# Shaping an antibody Fv for a Cerasicoccus CRM domain

How can one binder suit a surface that mixes charged helices, hydrophobic side chains and backbone polar groups? That is the problem posed by this site on a CRM domain-containing protein from Cerasicoccus. Nothing here has been assayed: all structures and effects on binding are model predictions.

Target: MLTSAEKKKLRGMAQRLPNHAHVGKLGLTDSLVAELELMLKRQQLVKVKFIVDRDAMKAVISDIEQRTTCECVGHVGKTAAFYRAKPKTEAEAK

Starting Fv: VH: QVQLQQSGAELVRPGTSVKVSCKASGYIFTVFSMEWIKQRPGQGLEWIGVIDPDTGETNYNEKFRVKATLTADKSSSTAYMQLSSLTSDDSAVYFCARSLRDYWGQGTLVTVSA VL: DIVMTQAAPSVPVTPGESVSISCRSSKSIYDSFLGNQLFWFLQRPGQSPQVLIYRASERDSGVPDRFSGSGSGTAFTLRISRVEAEDVGVYYCMQTLQLLATFGSGTRLEIK

Predicted starting complex, target first:
């Protein structure tokens, strides 16, 4: 779990990124989840734009967090940023 | 399978414009942003900019802000880059690439010749 | 802008031997949350670039283990062991810490 201060730092970094992916009428499809997984693996911080109402956006944010094991660091309007920490190696995890 | 098919080579005169296309297939076009990259012989790669194909929103490298115009047509799943006021410095291979540069088009050679 | 520098425009290699390709950034591309935001690409003759290494040291899917990346902050190295003929091409580093991604000028691997 990221602290408030850590999320604020990550939100600031995300301001300089393009929207990497979009969620619209089709919602969070399996193919989109697979692509978000790759983006998070490669870059760890990903920006997503939502073309849905605010209640639907909150539901999709939670769904992304669960299905890709990441954390939303915040959103501005209909744009949210997601962070996934580098997994520990097996040696580091012992 | 994701494919980005670019339009063919262009031989054009200085001072004119050219429009390069990039047709996407194998994924939902509006879900991922499209980036454009310039490659000049012996000079490596330069990022031109990115377009959100759903909304048309763009972000440009300031070097290319006046030179390049990015557009997208959702109905044909095609992104476009127009280069204006062509000079010999614009002679290059231009690539489209899906966000995070995981899939690239085959490149379009633009040759600007007097 | 973060300037990426590959000092060697080409490196010759004998098949079966090892080679290293260097890349430096004008400022640190390390972040405590994101790590080193550096990619290595290979562009084989007549092809578009393909990802080899992400986050400085992680091999992309399907990339042989004879490719390895190392370095941190401002200095990075791609090492290719047991070089094969198919490794011929131009290797680019790229930073992705900022919206404006920037690339090195490329290093051509040549079989001698």
């Amino acid at each position: 779990m990221l602290t408030s201060a850590e999320k604020k730092k990550l939100r600031g970094m995300a301001q300089r990124l393009p929207n990497h992916a979009h969620v619209g009428k089709l919602g969070l499809t399996d193919s989109l989840v697979a692509e978000l997984e790759l983006m998070l693996k490669r870059q760890q911080l990903v920006k997503v734009k939502f073309i849905v109402d605010r209640d639907a956006m909150k539901a999709v944010i939670s769904d992304i967090e669960q299905r890709t094991t990441c954390e939303c660091v915040g959103h501005v309007g209909k744009t949210a940023a997601f962070y996934r920490a580098k997994p520990k190696t097996e040696a580091e995890a012992k | 399978q994701v494919q980005l098919q670019q339009s063919g080579a262009e031989l054009v005169r200085p001072g004119t414009s050219v429009k390069v296309s990039c047709k996407a297939s194998g994924y939902i076009f509006t879900v991922f942003s499209m980036e454009w990259i310039k490659q000049r012989p012996g000079q490596g790669l330069e990022w031109i900019g990115v377009i959100d194909p759903d909304t048309g929103e763009t972000n440009y490298n300031e070097k290319f802000r006046v030179k390049a115009t990015l557009t997208a047509d959702k109905s044909s799943s095609t992104a476009y880059m127009q280069l204006s006021s062509l000079t010999s410095d614009d002679s290059a291979v231009y690539f489209c690439a899906r966000s995070l540069r995981d899939y690239w088009g085959q490149g379009t050679l633009v040759t600007v010749s007097a | 802008d973060i300037v990426m520098t590959q000092a060697a425009p080409s490196v010759p290699v004998t098949p079966g031997e090892s080679v290293s390709i260097s890349c430096r950034s004008s400022k640190s591309i390390y972040d405590s949350f994101l790590g080193n935001q550096l990619f290595w690409f290979l562009q084989r003759p007549g092809q578009s670039p393909q990802v080899l290494i992400y986050r400085a040291s992680e091999r992309d899917s399907g990339v042989p283990d004879r490719f390895s990346g190392s370095g941190s902050g401002t200095a990075f190295t791609l090492r290719i062991s047991r070089v094969e003929a198919e490794d011929v091409g131009v290797y680019y580093c790229m930073q992705t810490l900022q919206l404006l991604a920037t690339f090195g000028s490329g290093t051509r691997l040549e079989i001698k």

Numbering runs sequentially along each chain. Binder residues are marked VH or VL, and unmarked residues are the target's. Each round modifies the current lead, the best design so far.

## Round 1: VH R98→K

Problem: Does VH R98→K make the Fv a weaker binder?

Solution: Not weaker, just about equivalent in the prediction. Lysine keeps the salt bridge that this CDR-H3 arginine makes with E35, so either positive side chain seems to serve. The starting design remains the current lead.

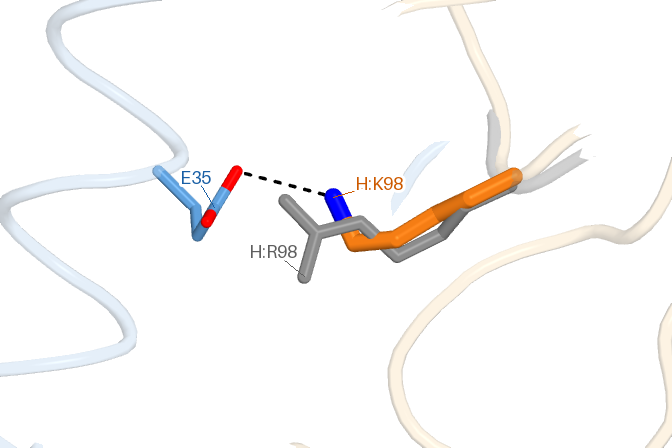
VH R98→K beside E35, with the old side chain gray, the new one orange and target residues blue. Here and below, any dashes link polar atoms that lie close in one sampled model; the description keeps to bonds found in a majority of the models.

## Round 2: VH S33→G and VL Y54→A

Problem: If the current lead acquires VH S33→G and VL Y54→A, which way does binding move?

Solution: Sharply downward, the model predicts. The CDR-H1 serine hydrogen-bonds to the N19 backbone, and the framework tyrosine rests against K41 and R42. Both replacements strip away the groups available for those contacts, but the variant cannot be placed reliably and neither can be blamed alone.

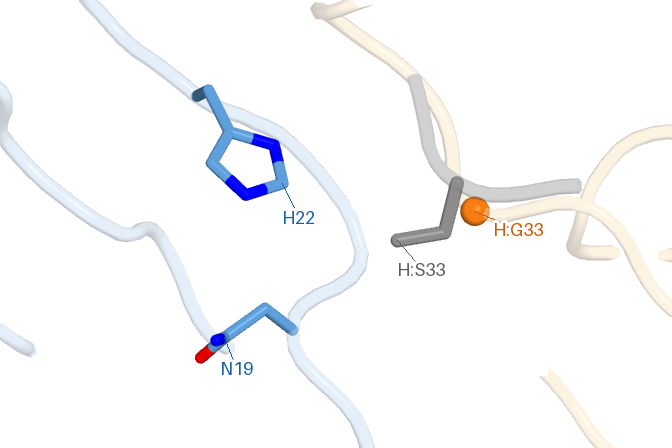
VH S33→G with N19 and H22.

## Round 3: VL D31→W

Problem: Would VL D31→W be preferred over the current lead?

Solution: No, neither is predicted to bind better. In CDR-L1, tryptophan gives up aspartate's salt bridge with K9 but still touches M13. The bridge may be dispensable, or the large ring may compensate. Aspartate stays.

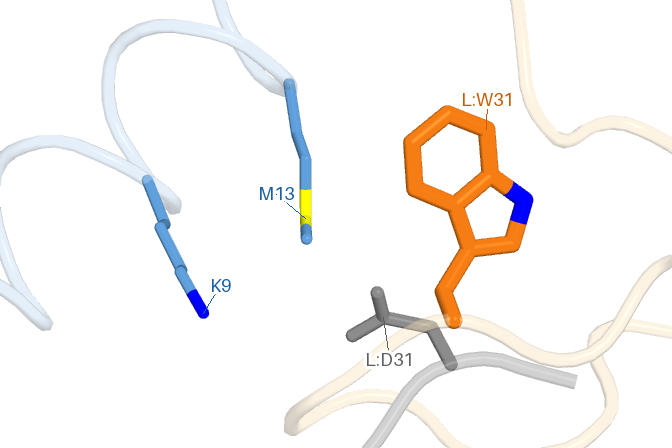
VL D31→W with K9 and M13.

## Round 4: VL L34→W

Problem: Might VL L34→W weaken binding?

Solution: Yes, a weaker binder is predicted. This CDR-L1 leucine nestles among M13, Q44, L45 and Y83. With tryptophan there is no dependable model of the complex, perhaps because the ring is too bulky for that space.

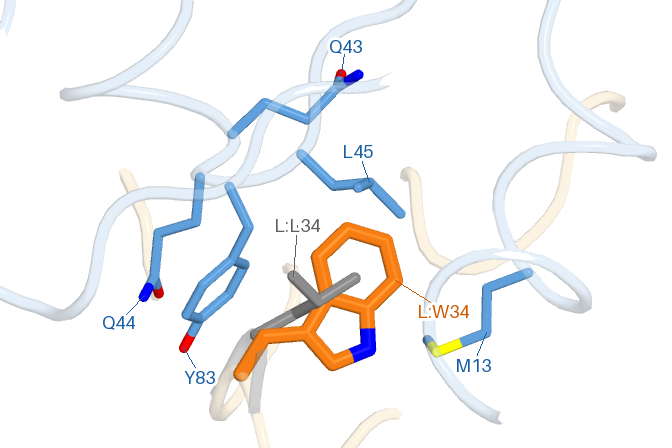
VL L34→W with M13, Q43, Q44, L45 and Y83.

## Round 5: VL Y54→K and VL L99→I

Problem: Suppose the current lead takes VL Y54→K and VL L99→I. Where does binding go?

Solution: Far downward, most likely, according to the model. Lysine would put positive charge beside K41 and R42, while isoleucine reshapes the CDR-L3 side chain touching P18. Repulsion is plausible, but the binding geometry is uncertain and the effects cannot be separated.

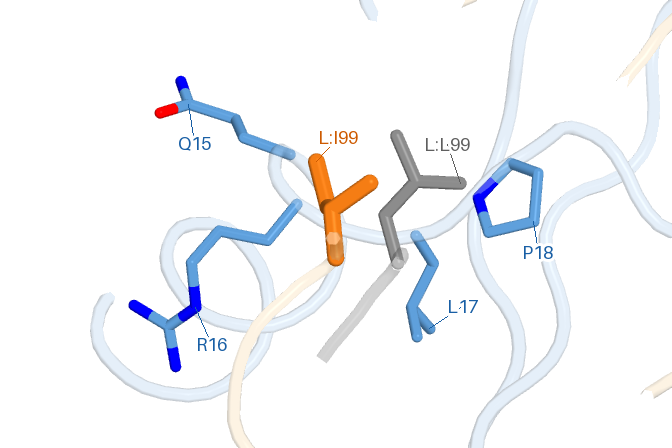
VL L99→I with Q15, R16, L17 and P18.

## Round 6: VH D102→Q

Problem: Is VH D102→Q preferable for engaging the target?

Solution: Yes, it is predicted to bind far better. The CDR-H3 aspartate sits close to E35, negative against negative. Neutral glutamine lies against L38 and M39, and relief of the repulsion probably contributes to the gain. VH S99 also gains a hydrogen bond to the H20 backbone, and VL F39 reaches Q43. This becomes the current lead.

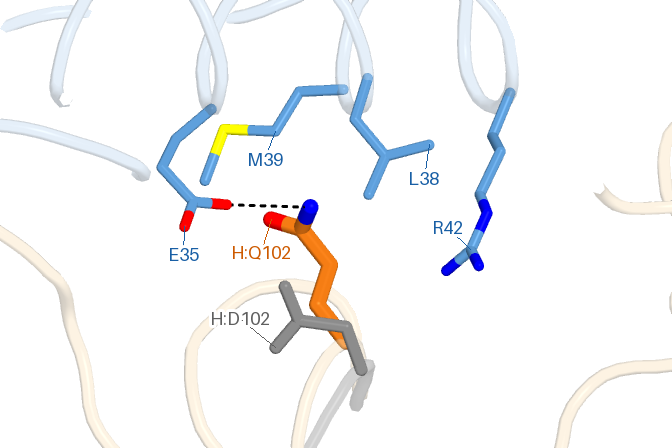
VH D102→Q with E35, L38, M39 and R42.

## Round 7: VL Q37→L

Problem: Does VL Q37→L make for a weaker binder?

Solution: No, predicted binding is about equal. Glutamine and leucine both merely graze Q43 from CDR-L1, so the added hydrophobicity apparently finds little to bury. Glutamine stays.

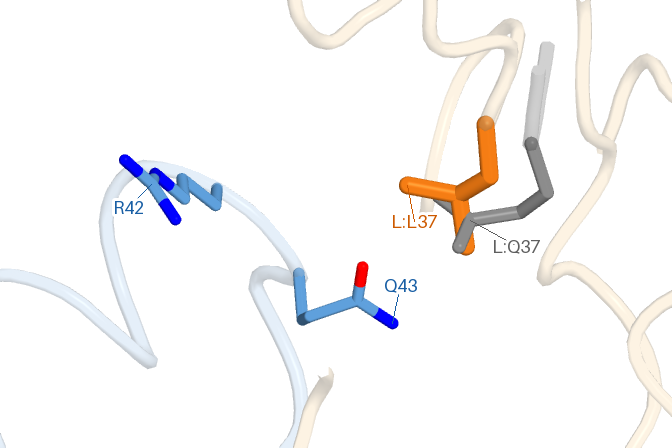
VL Q37→L with R42 and Q43.

## Round 8: VH D52→T and VL F39→L

Problem: With VH D52→T and VL F39→L, which direction would binding take?

Solution: Downward, in the prediction. In CDR-H2, threonine touches H22 but lacks aspartate's hydrogen bonds to N19 and H22. In CDR-L1, the smaller leucine loses phenylalanine's hold on R42 and Q43. VH contacts with P18, L32 and M39 also lapse. Either replacement could be responsible.

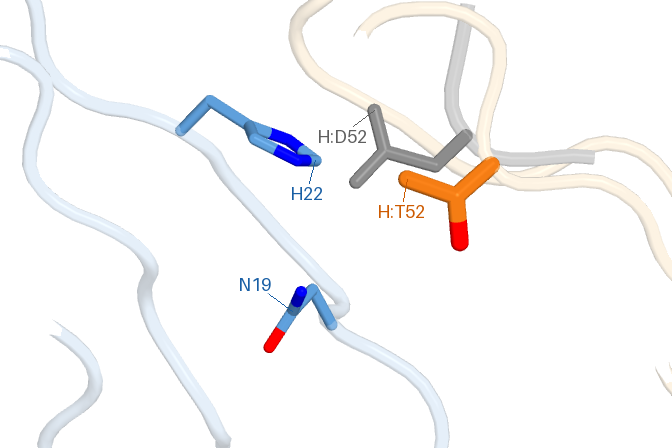
VH D52→T with N19 and H22.

## Round 9: VH F32→L and VH Q102→M

Problem: Would a variant with VH F32→L and VH Q102→M be preferred?

Solution: No, the current lead is predicted to bind better. The CDR-H1 leucine keeps A21 and E35 but loses the ring's reach to L32 and M39. Methionine leaves L38 and M39 for R42. Thinner coverage of this hydrophobic patch may explain the decline, though this round cannot apportion it.

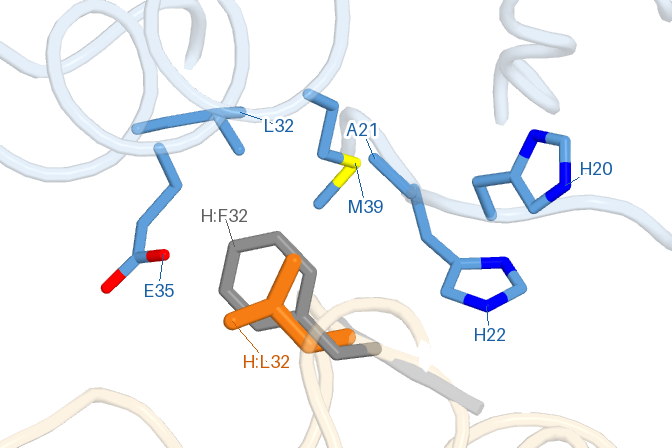
VH F32→L with H20, A21, H22, L32, E35 and M39.

## Round 10: VL Y54→K and VL R55→E

Problem: Do VL Y54→K and VL R55→E weaken the binder?

Solution: Yes, predicted binding is far weaker, with no trustworthy arrangement of the complex. Besides the tyrosine against K41 and R42, the pair removes a CDR-L2 arginine that hydrogen-bonds to Q44 and the K41 backbone and touches K86. Glutamate might seem suited to nearby lysines, but it cannot donate those bonds. Neither replacement is isolated.

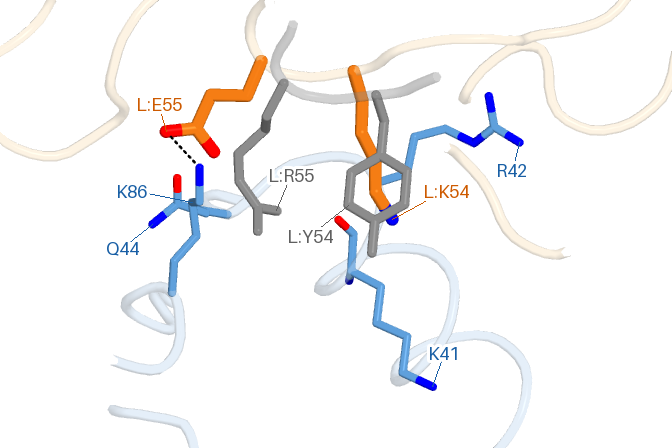
VL R55→E and VL Y54→K with K41, R42, Q44 and K86.

## Round 11: VH F32→L and VL Y54→E

Problem: If the current lead gains VH F32→L and VL Y54→E, how does binding shift?

Solution: Downward, the model suggests. Leucine loses L32 while keeping A21, E35 and M39. Glutamate forms a salt bridge with R42 but loses tyrosine's contact with K41, and VH Q102 slips off L38. The new charge pair evidently does not offset the combined losses.

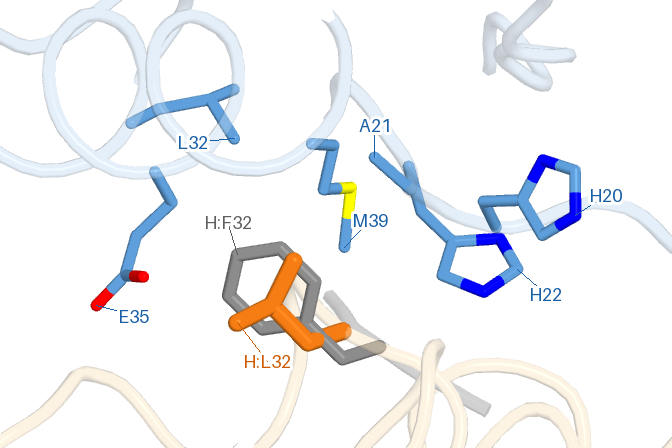
VH F32→L with H20, A21, H22, L32, E35 and M39.

## Round 12: VH I28→L

Problem: Would VH I28→L engage the target better than the current lead?

Solution: No, the two are predicted to be about level. Either isomer only brushes L26 from CDR-H1, so branching seems to matter little here. Isoleucine stays.

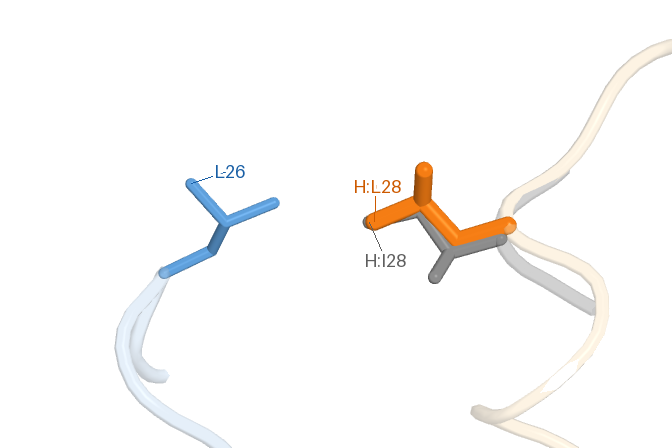
VH I28→L beside L26.

## Round 13: VH L100→G and VL D60→E

Problem: Is binding weaker with VH L100→G and VL D60→E?

Solution: Yes, much weaker in the prediction. Glycine removes a CDR-H3 side chain lodged against H20, M39 and Q43. Glutamate lengthens the CDR-L2 acid paired with R42. Losing leucine is chemically more drastic, but that is only a suspicion, since both change together and no reliable complex emerges.

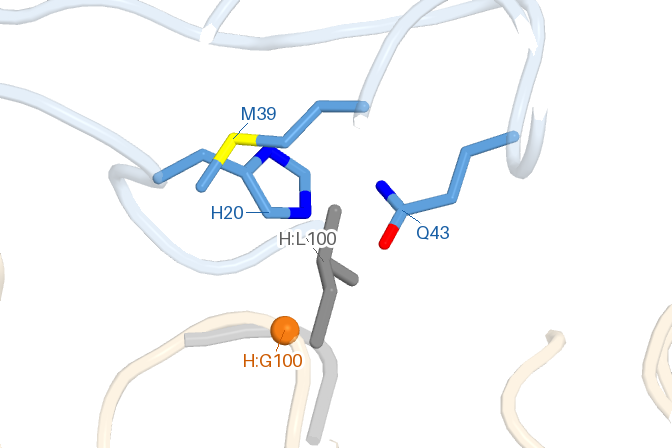
VH L100→G with H20, M39 and Q43.

## Round 14: VH S99→P and VL D60→W

Problem: Imagine adding VH S99→P and VL D60→W. Which way does binding move?

Solution: Steeply downward, by prediction. Proline constrains CDR-H3 and removes the serine that hydrogen-bonds to the H20 backbone, while tryptophan cannot keep the salt bridge to R42. Either could be costly, and the model cannot settle where this variant sits.

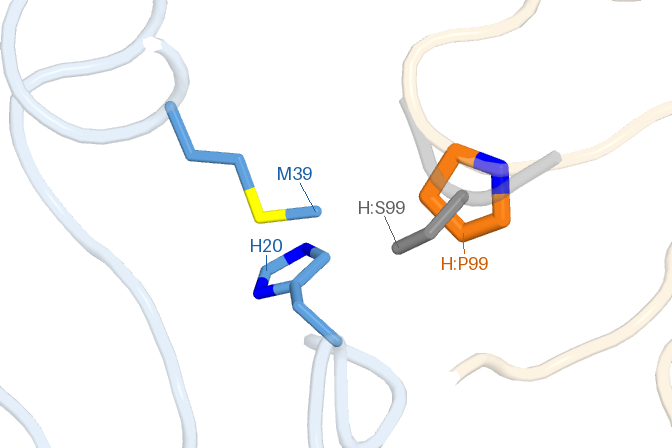
VH S99→P with H20 and M39.

## Round 15: VH L100→D

Problem: Would VH L100→D be the preferred variant?

Solution: No, the current lead is predicted to bind far better. The variant's placement is uncertain, but a short, charged side chain is probably a poor substitute for leucine against H20, M39 and Q43. Together with round 13, this suggests a need for hydrophobic bulk.

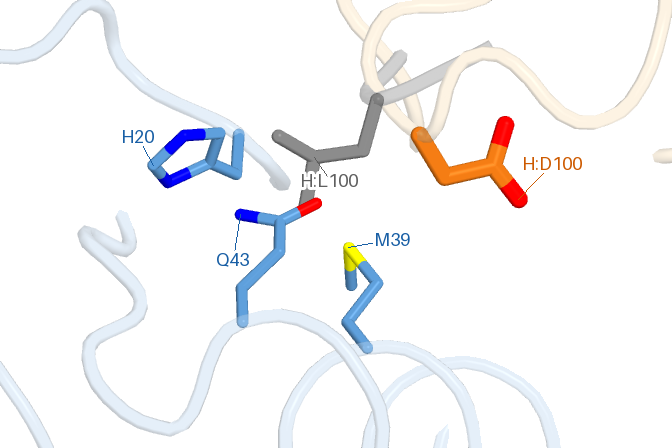
VH L100→D with H20, M39 and Q43.

## Round 16: VH F32→L

Problem: Does VH F32→L alone give a weaker binder?

Solution: Not weaker, just comparable in the model. Leucine loses L32 and M39, while VH S33 gains a backbone hydrogen bond with H20 and VH D54 reaches I51, perhaps in compensation. The declines in rounds 9 and 11 therefore point to VH Q102→M and VL Y54→E, at least alongside this leucine. Phenylalanine stays.

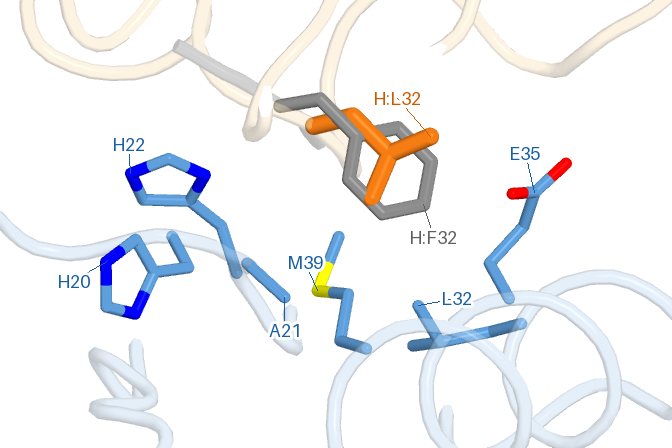
VH F32→L with H20, A21, H22, L32, E35 and M39.

## Round 17: VH R101→K

Problem: Were the current lead to acquire VH R101→K, where would binding go?

Solution: Downward, the prediction says. This CDR-H3 arginine only skims R42 and Q43, and lysine makes no lasting contact, which hardly explains the drop. The effect may be indirect, as VH V50 loses P18, VH D52 loses its bond to N19, and VH Q102 loses M39.

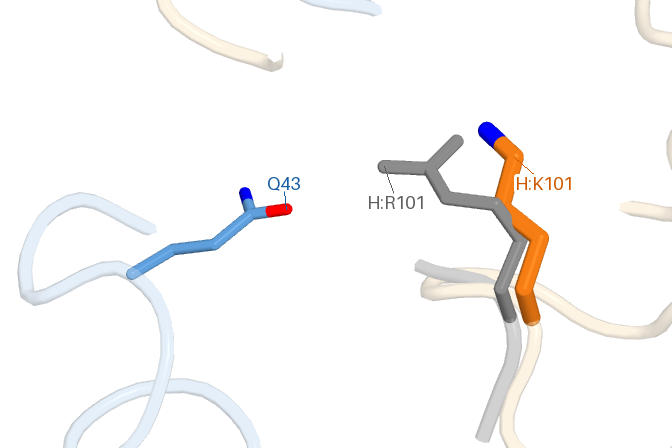
VH R101→K beside Q43.

## Round 18: VH S33→A and VL F33→V

Problem: Would a variant with VH S33→A and VL F33→V be preferred?

Solution: Yes, it is predicted to bind better. The serine by now only grazes N19 and H20, whereas alanine forms a backbone-to-backbone hydrogen bond with H20. In CDR-L1, valine keeps E6, L10 and Y83, including the backbone bond to Y83, but gives up K9 and Q44. VL L34 gains L10, while VL R55 loses its bond to Q44. The smaller side chains may seat better, though neither earns the credit alone. Both are carried forward.

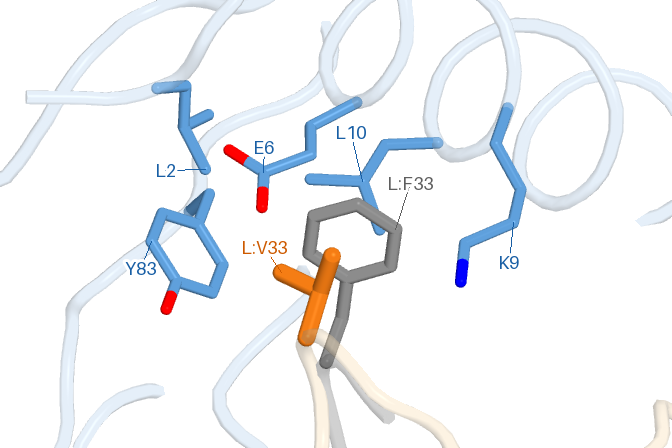
VL F33→V with L2, E6, K9, L10 and Y83.

## What this target wants

The best design combines VH D102→Q, VH S33→A and VL F33→V. Its modelled interface is confident, and it is predicted to bind far better than the start.

Final Fv: VH: QVQLQQSGAELVRPGTSVKVSCKASGYIFTVFAMEWIKQRPGQGLEWIGVIDPDTGETNYNEKFRVKATLTADKSSSTAYMQLSSLTSDDSAVYFCARSLRQYWGQGTLVTVSA VL: DIVMTQAAPSVPVTPGESVSISCRSSKSIYDSVLGNQLFWFLQRPGQSPQVLIYRASERDSGVPDRFSGSGSGTAFTLRISRVEAEDVGVYYCMQTLQLLATFGSGTRLEIK

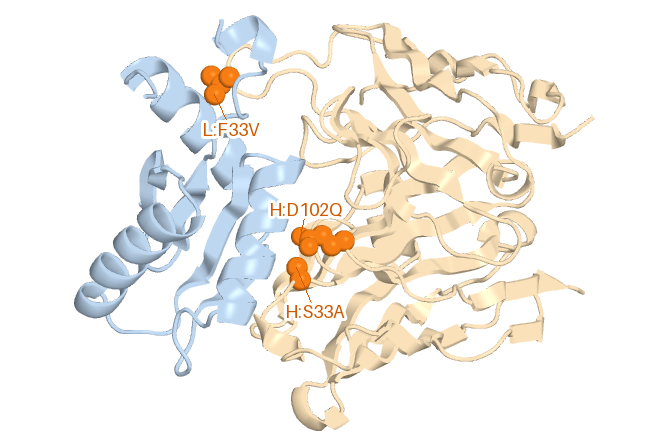
The final complex, with the target pale blue, the binder pale orange and side chains that differ from the start as orange spheres.

Around E35 and M39, the predictions favor a positive charge at VH 98, hydrophobic bulk at VH 100, and phenylalanine or leucine at VH 32. VH 102 suits neutral, polar glutamine, which hydrogen-bonds to E35 in the final model. Along N19 to H22, they favor backbone pairing through VH 31 and VH 33, with VH D52 and VH S99 supplying further hydrogen bonds.

Near L10, M13 and Y83, they favor medium-sized hydrophobic residues at VL 33 and VL 34, the valine having been tested only alongside VH A33. Around K41 to Q44, they support keeping aromatic VL F39 and VL Y54, hydrogen-bonding VL R55 and acidic VL D60, though that evidence comes from paired replacements.

The changes to avoid, on these predictions, are aspartate at VH 100 or VH 102, tryptophan at VL 34, lysine at VH 101, and probably any loss of the ring at VL 54.